Student: The target is a bacterial HicA family toxin, and the binder is an antibody Fv.
Target sequence: MKLPRDLSGTEVARRLARHYGYRVTRTRGSHMTVTLTARGEDHQVTVPRHRDVRIGTLNAIIADVAAFLGLPKQAVCDTLFG
Starting binder, heavy and light chains: VH: EVQLVESGGGLVQPGGSLRLSCAASEFNLKYFPISWVRQAPGKGLEWVSVIDYKGNIYYADSVKGRFTISRDNSKNTLYLQMNSLRAEDTGVYYCARSVVDWINYWGQGTLVTVSS VL: DIQMTQSPSSLSASVGDRVTITCQASQDIKRGLNWYQQKPGKAPKLLIFDATTLQTGVPSRFSASGSGTDFTFTISSLQPEDIATYYCHQGASFPSTFGQGTRLEIK

Co-folded model of the target and the binder:
């Protein structure tokens, strides 16, 4: 799975909103919480606000979103970044 | 912005054929369930067909054997081949993208008129 | 197949009124119920998904509740721009099905 190296947290949040309906519900210091309320749950994902989200953090965000939505990680990755 | 643009609608005689297209932009359509939903004049919404991200295909009973949904991933385009058209197939045909179970983007629709 | 029955089929109300539309599924669909708005001459637009969740950008006067087979959609204070037909929809099971629609008018 190929992940971008220069992506800001704001852009990650924007793409999650655009494709899956996540909303920024909290901003604290260097982090945002994006939330999708579906399937009777408030699924919350922490997204760093930094200019360059680390690859490991980005992969964890993708895995978390994919698991919640019941989608393959590759599908989420390609939708957000491909 | 995410866009779905339908085309290929028109006037056709009963028994005729028509192929609708839905061009997607700003996302890869193969990773979402993409549906055709139609609406007869003055009537409600009727789901027609879907292809999911695994390539599974489902049809409404009213169109099975006459309509074929397909996609061309290289063109990011969904198709609906409509054969043996009937007057009751008249309506606006919408292309619709779902997240899991809900449709979050609709195209503008293309009108199909089946009339002698 | 899962039938979706909406009530009422049409409704006339004044600006500021509370409007309620119901939708009943022929079998348990848990939270798999969505609400769409279709203004005259336009494509449908998602308002609410997963029974109760507002889509981003939808005004807070719209709300919904329910689970299982019985679902309710509410506009707390009707506005002139809310003239539309409203549809419930289940997408959890194929064939996916819509209610017959509720035409809402301002008197």
């Amino acid at each position: 799975m190929k992940l971008p190296r220069d992506l800001s947290g704001t852009e990650v949040a924007r793409r999650l909103a655009r494709h899956y309906g996540y909303r920024v519900t909290r901003t604290r210091g260097s982090h945002m919480t994006v939330t999708l309320t579906a399937r009777g749950e408030d699924h919350q994902v922490t997204v760093p606000r930094h200019r360059d989200v680390r690859i490991g953090t980005l992969n964890a965000i993708i895995a978390d979103v994919a698991a919640f939505l019941g989608l393959p990680k590759q599908a989420v990755c390609d939708t957000l970044f491909g | 912005e995410v866009q779905l643009v339908e085309s290929g609608g028109g006037l056709v005689q009963p028994g005729g054929s028509l192929r609708l297209s839905c061009a997607a932009s700003e996302f890869n359509l193969k990773y979402f369930p993409i549906s055709w939903v139609r609406q007869a004049p003055g009537k409600g919404l009727e789901w027609v067909s879907v292809i999911d991200y695994k390539g599974n295909i489902y049809y409404a009973d009213s169109v099975k054997g006459r309509f074929t949904i397909s996609r061309d991933n290289s063109k990011n385009t969904l198709y609906l081949q409509m054969n043996s058209l009937r007057a009751e197939d008249t309506g606006v045909y919408y292309c619709a993208r779902s997240v899991v179970d809900w449709i979050n983007y609709w195209g503008q629709g293309t009108l199909v008129t089946v009339s002698s | 197949d899962i039938q979706m029955t909406q009530s009422p089929s049409s409704l006339s109300a004044s600006v500021g009124d509370r409007v309620t539309i119901t939708c009943q599924a022929s079998q348990d669909i848990k939270r798999g119920l969505n609400w769409y708005q279709q203004k005259p001459g336009k494509a449908p637009k998602l308002l609410i998904f997963d029974a109760t969740t507002l889509q981003t950008g939808v005004p807070s006067r719209f709300s919904a509740s329910g689970s299982g087979t019985d679902f309710t959609f509410t506009i707390s204070s009707l506005q002139p721009e809310d003239i539309a037909t409203y549809y419930c929809h289940q997408g959890a099971s194929f064939p996916s099905t819509f209610g017959q629609g509720t035409r809402l008018e301002i008197k």
The structures are computed, and so is each effect on binding, judged from how a structure prediction model scored the interface; nothing here is measured.

Student: The first step makes two heavy-chain changes, F32L and Y53H. F32 packs against the target's Y20 and T79, and Y53 against its L71. Quick sanity check on F32L/Y53H: predicted gain, loss, or wash?

Tutor: Loss, by the prediction, so the starting design stays the best so far. Neither L32 nor H53 is placed with confidence. Leucine has no aromatic ring to lay against Y20, which may be part of the cost, but the two changes can't be separated.

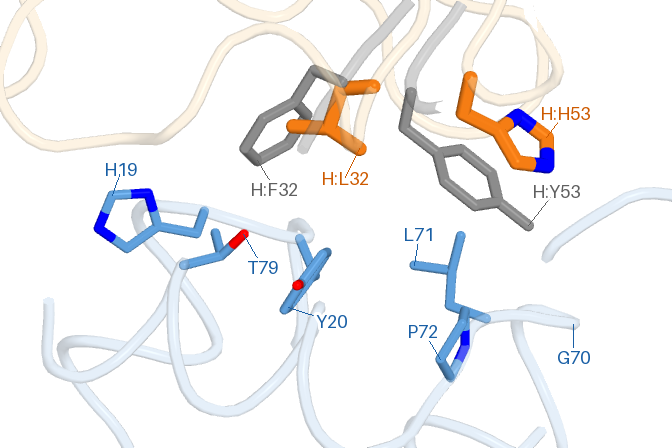
Heavy-chain Y53H and F32L near the target's Y20, L71 and T79, with the old side chains in gray, the new ones in orange and the target's residues in blue. Dashes in these pictures mark polar contacts in a single prediction; some don't hold up in repeat predictions, and the text doesn't count them.

Student: Next come heavy-chain R97N and light-chain T56Y. R97 hydrogen-bonds to the target's H19, including its backbone, while T56 only grazes G21 and R23. Does this pair give better predicted affinity than the best design so far?

Tutor: No, about equal predicted affinity, so it isn't carried forward. N97 makes no lasting contact, while Y56 packs on the target's A17. Light-chain R31 leaves G40, and light-chain D50 drops its hydrogen bond to the backbone of R39. The larger tyrosine's new contact may offset some of those losses.

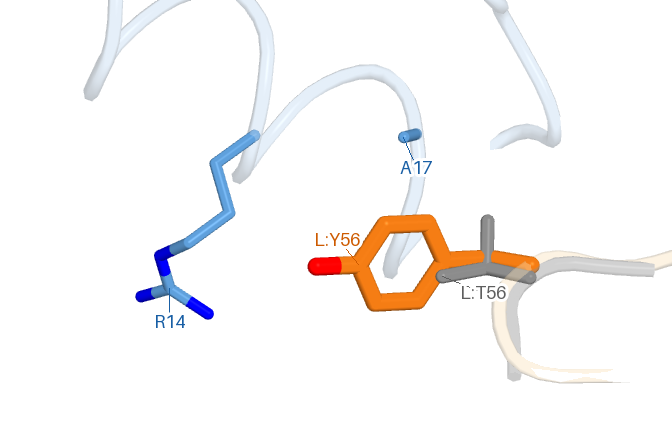
Light-chain T56Y near the target's R14 and A17, with the old binder laid onto the new pose.

Student: Then heavy-chain Y53F with light-chain T53N. Heavy-chain Y53 packs on the target's L71, and light-chain T53 on its T37. True or false: this variant is predicted to bind less tightly than the best design so far?

Tutor: False; binding is predicted to be roughly equal, and the starting design remains the best. F53 still packs on L71. N53 stays against T37 and adds a side-chain hydrogen bond to its backbone. Phenylalanine keeps the aromatic ring, so the tyrosine's hydroxyl probably matters little here.

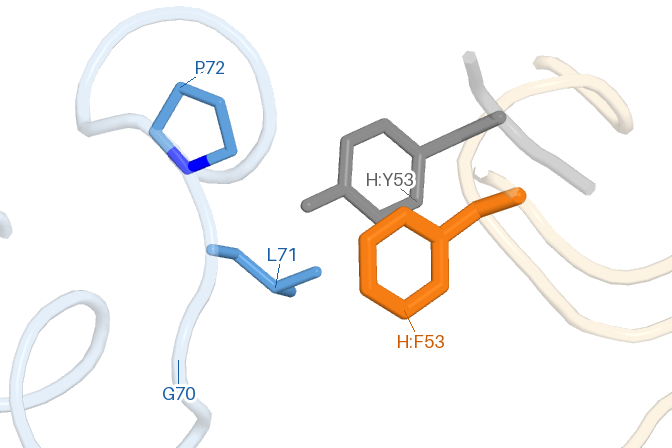
Heavy-chain Y53F beside the target's G70, L71 and P72.

Student: Now heavy-chain Y31F and light-chain D50F. Y31 packs on the target's A75 and D78 and hydrogen-bonds to D78. D50 packs on A38, and its side chain hydrogen-bonds to the backbone of R39 and G40. Gain, loss, or wash in the prediction?

Tutor: A large predicted loss; the best design so far is unchanged. Neither phenylalanine is placed with confidence. Both changes remove a polar group that was hydrogen-bonding to the target, a likely cause, though the step can't say which matters more.

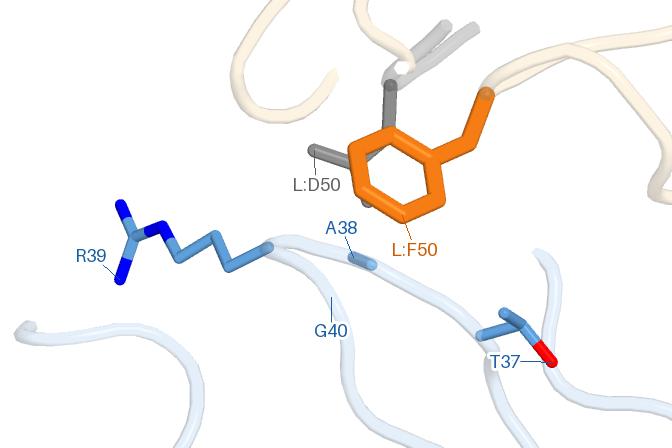
Light-chain D50F near the target's T37, A38, R39 and G40.

Student: The next step pairs two heavy-chain changes, F32P and V99K. F32 packs on the target's Y20 and T79, and V99 also packs on Y20. Is predicted affinity better than that of the best design so far?

Tutor: No, far poorer predicted affinity, so neither change is kept. The model is unsure where P32 and K99 sit. Proline lacks the aromatic ring, and lysine brings a charge to a spot where a greasy side chain met Y20; either could hurt.

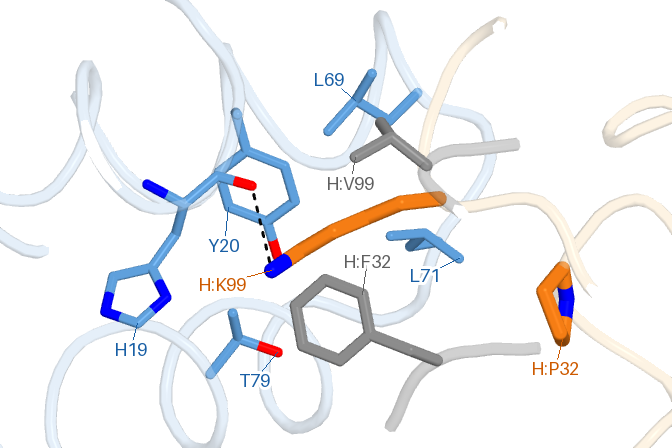
Heavy-chain V99K and F32P near the target's Y20, L69, L71 and T79.

Student: Light-chain L54W comes alone. L54 has no lasting contact with the target. True or false: the variant is predicted to bind less tightly than the best design so far?

Tutor: False; the prediction is roughly equal binding, and L54 stays. W54 merely brushes the target's R23, so the bulky ring probably finds too little to rest on in this version of the binder.

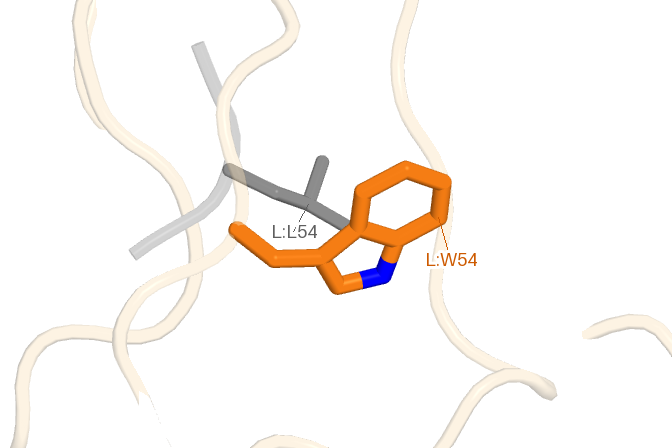
Light-chain L54W, with no target residue close enough to be drawn.

Student: Another single change: light-chain F49M, at a framework position where F49 packs on the target's L36. Quick check: predicted gain, loss, or wash?

Tutor: A predicted gain, so M49 is carried forward. The contacts don't explain it: M49 has no lasting contact in this model, and heavy-chain V100 stops packing on the target's R39. Since the change came alone, the gain belongs to it, but the cause stays open.

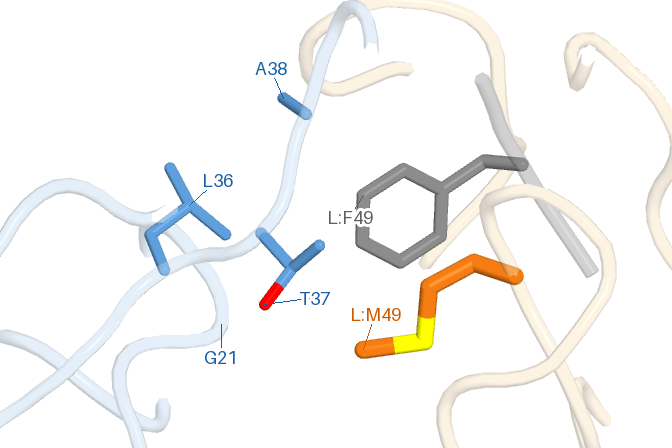
Light-chain F49M near the target's G21, L36, T37 and A38.

Student: On that new best, heavy-chain R97E and Y105F are tried. R97 hydrogen-bonds to H19 and its backbone, and the side chain of Y105 to the backbone of the target's R18. Does the pair improve predicted affinity?

Tutor: No, it is predicted to be far poorer, and the F49M design remains the best. E97 only grazes H19, F105 packs on R18 without the hydrogen bond, and V100 regains R39. Reversing the charge at 97 is one likely cause, since R97N also gave up the H19 bonds without a net loss. Still, Y105F came along with it.

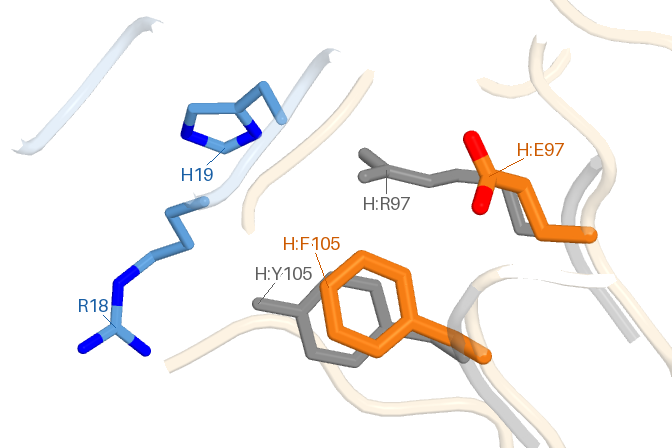
Heavy-chain R97E and Y105F near the target's R18 and H19.

Student: Next, heavy-chain Y53I with light-chain F94L. Y53 now packs on the target's L71 and P72, and its side chain hydrogen-bonds to the backbone of G70. F94 has no lasting contact. True or false: this variant is predicted to bind less tightly?

Tutor: False; it is predicted to bind more tightly, and both changes are carried forward. I53 touches L71 and P72 only lightly, and L94 makes no lasting contact either. The contacts don't account for the gain, and nothing here separates the two changes.

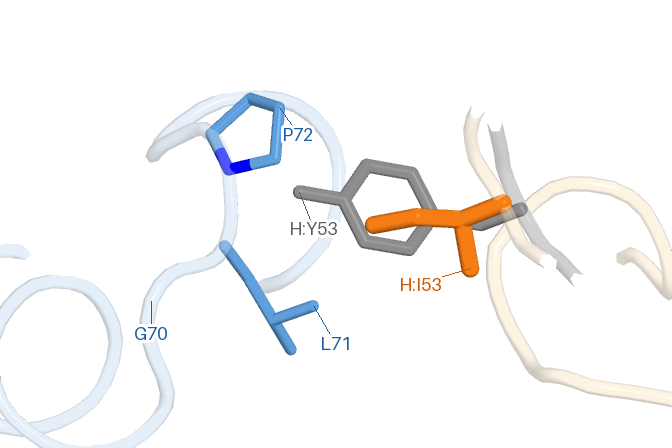
Heavy-chain Y53I beside the target's G70, L71 and P72.

Student: Two light-chain neighbors change together now, T53H and L54W. T53 packs on the target's R23, and L54 just grazes it. Gain, loss, or wash in the prediction?

Tutor: A predicted gain, so H53 and W54 both join the best design. The side chain of H53 hydrogen-bonds to the backbone of G21 and T37 and packs on L36 and T37. W54 packs on R23, and its own backbone hydrogen-bonds to R23. Histidine's larger, polar ring probably helps, but the pair shares the credit.

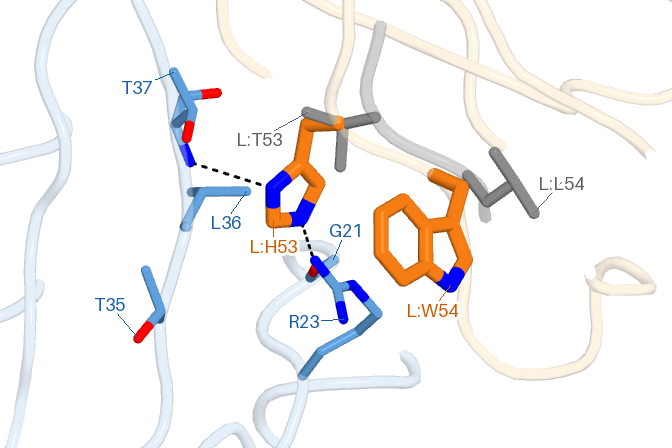
Light-chain T53H and L54W near the target's G21, R23, L36 and T37.

Student: The next step takes light-chain D50M and H53Q. D50 packs on T37 and A38 and hydrogen-bonds to the backbone of R39 and G40. H53 has the contacts you just listed. Is predicted affinity better than that of the best design so far?

Tutor: No, far poorer by the prediction, so D50 and H53 stay. M50 still packs on T37 and A38, but has no hydrogen bonds. Q53 keeps only T37. R31 leaves G40, and the W54 backbone bond to R23 goes. Methionine can't replace the aspartate's charge, a probable part of the cost.

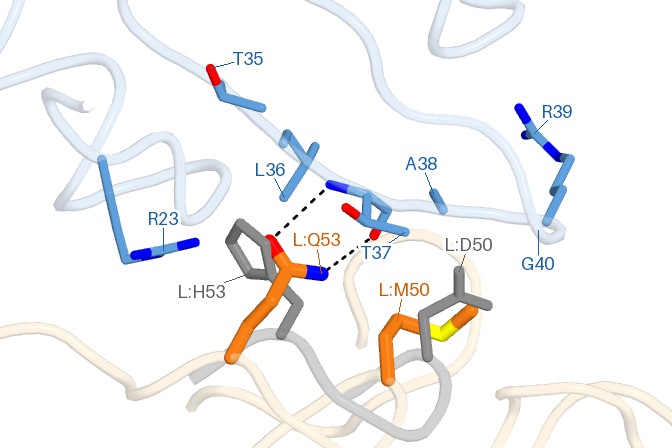
Light-chain D50M and H53Q near the target's R23, L36, T37, A38, R39 and G40.

Student: Heavy-chain V99W is tried alone, where V99 packs on the target's Y20. True or false: it is predicted to bind less tightly than the best design so far?

Tutor: True, and by a large margin in the prediction; V99 stays. W99 actually reaches more of the target, packing on Y20, L69 and L71, and H53 adds packing on R23. But V100 leaves R39, R31 leaves G40 and D50 leaves A38. Tryptophan is probably too bulky here, disturbing its neighbors.

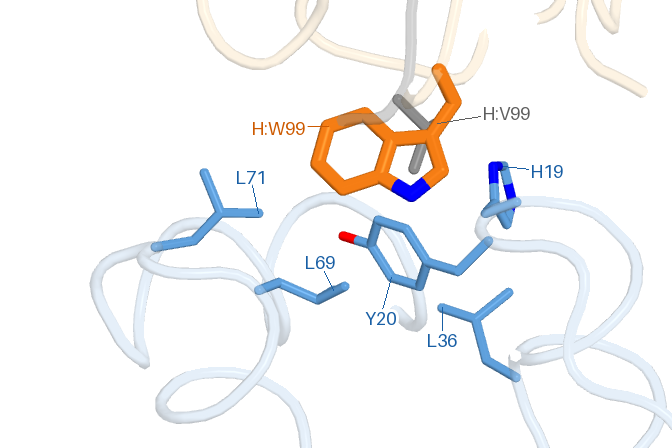
Heavy-chain V99W near the target's Y20, L69 and L71.

Student: Heavy-chain E26T and Y105N come next. E26 grazes the target's R18 and H19, and Y105's side chain hydrogen-bonds to the backbone of R18. Quick check: predicted gain, loss, or wash?

Tutor: A wash, as predicted, so neither is adopted. T26 grazes H19, and N105 barely reaches R18. Meanwhile, the side chain of heavy-chain N104 trades its hydrogen bond to the H19 backbone for one to the R18 backbone. That polar neighbor may make up for the lost tyrosine.

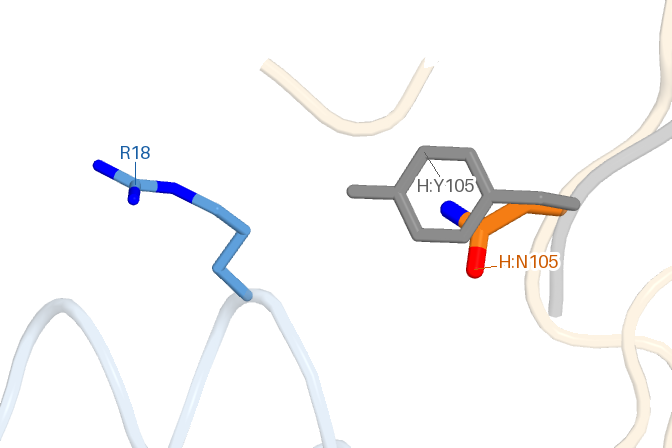
Heavy-chain Y105N beside the target's R18.

Student: Light-chain D50T now comes by itself, with D50 still packing on T37 and A38 and bonding to the backbone of R39 and G40. Does it give better predicted affinity?

Tutor: No, poorer predicted affinity, so D50 is kept. T50 still packs on T37 and A38 and hydrogen-bonds to the T37 backbone, and H53 gains a bond to T37. The bonds to R39 and G40 are gone, though, and threonine is shorter and uncharged, which likely explains the drop.

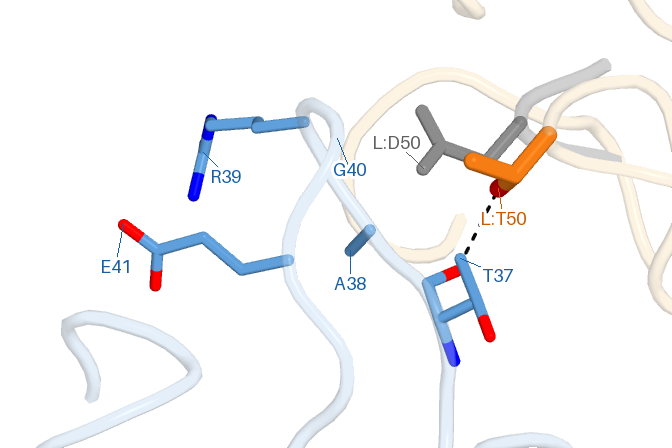
Light-chain D50T near the target's T37, A38, R39 and G40.

Student: Then heavy-chain Y31F and N104K. Y31 packs on A75 and D78 and hydrogen-bonds to D78; N104's side chain bonds to the H19 backbone. True or false: the variant is predicted to bind less tightly?

Tutor: True, far less tightly in the prediction, and the best design so far stands. Neither new side chain is placed with confidence. Losing the tyrosine's hydroxyl probably hurts, but N104K could be as much to blame.

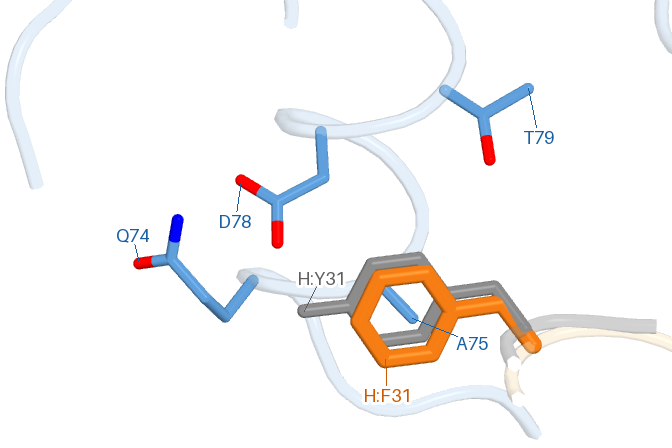
Heavy-chain Y31F near the target's Q74, A75, D78 and T79.

Student: Next, heavy-chain W102Y with light-chain W54L. W102 packs on the target's L36 and A38; W54 packs on R23 and bonds to it through its backbone. Gain, loss, or wash in the prediction?

Tutor: A predicted loss, so both tryptophans stay. Y102 hydrogen-bonds to the Y20 backbone instead, and L54 only grazes R23. H53 picks up R23, while T56 packs on A17 and bonds to the Y22 backbone. Those gains don't compensate, perhaps because the smaller side chains cover less greasy surface.

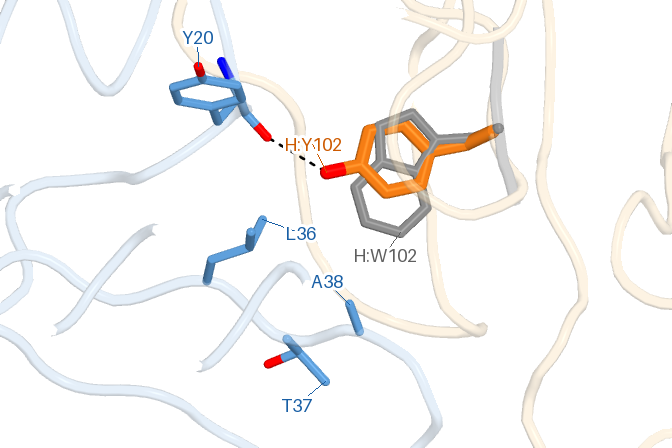
Heavy-chain W102Y near the target's Y20, L36, T37 and A38.

Student: The last step is light-chain H53N and W54L. H53 bonds to the backbone of G21 and T37 and packs on L36 and T37, and W54 holds R23 as before. Is predicted affinity better than that of the best design so far?

Tutor: No, it is predicted to be poorer, and neither change is kept. N53 packs only on T37, L54 keeps the backbone bond to R23 but not the packing, and R31 leaves G40. Both new side chains are smaller and lack a ring, which probably costs contact.

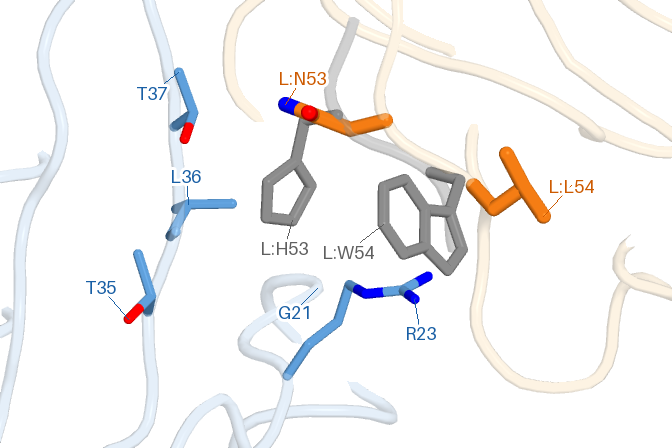
Light-chain H53N and W54L near the target's G21, R23, L36 and T37.

Student: So which design comes out on top?

Tutor: The one from the T53H/L54W step. It carries heavy-chain Y53I and light-chain F49M, T53H, L54W and F94L, and is predicted to bind far better than the start.
Final design, heavy and light chains: VH: EVQLVESGGGLVQPGGSLRLSCAASEFNLKYFPISWVRQAPGKGLEWVSVIDIKGNIYYADSVKGRFTISRDNSKNTLYLQMNSLRAEDTGVYYCARSVVDWINYWGQGTLVTVSS VL: DIQMTQSPSSLSASVGDRVTITCQASQDIKRGLNWYQQKPGKAPKLLIMDATHWQTGVPSRFSASGSGTDFTFTISSLQPEDIATYYCHQGASLPSTFGQGTRLEIK

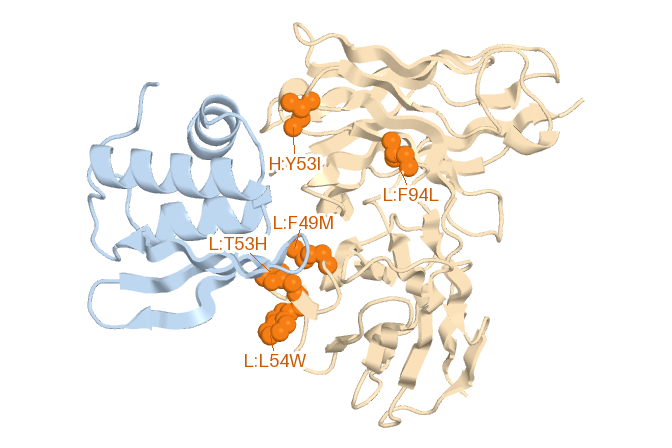
The whole final complex, with the target in pale blue, the binder in pale orange and the side chains that differ from the start as orange spheres.

Student: What does this target want from a binder?

Tutor: The predictions favor an acid at light-chain 50, facing the backbone of R39 and G40. Threonine alone lowers the prediction, and phenylalanine and methionine sit in pairs that fare far worse. Beside it, they favor histidine at 53 with tryptophan at 54, though tryptophan alone did nothing earlier. Methionine at 49 beats phenylalanine on its own.

Student: And the heavy chain?

Tutor: Keep a small, greasy side chain at 99 against Y20: tryptophan alone is far worse, and lysine belongs to a failing pair. Tyrosine at 31, near D78, and an aromatic at 32, near Y20, look important, as does tryptophan at 102 over L36 and A38, but those were only tested in pairs. Position 53 doesn't need a ring, since isoleucine is in a winning pair.

Student: What should be avoided?

Tutor: Be wary of a negative charge at heavy-chain 97, near H19, and of lysine at 104, though both verdicts come from pairs. Asparagine was tolerated at 97 and at 105, again in pairs. And don't simply count contacts: V99W added some and was still predicted to be far worse.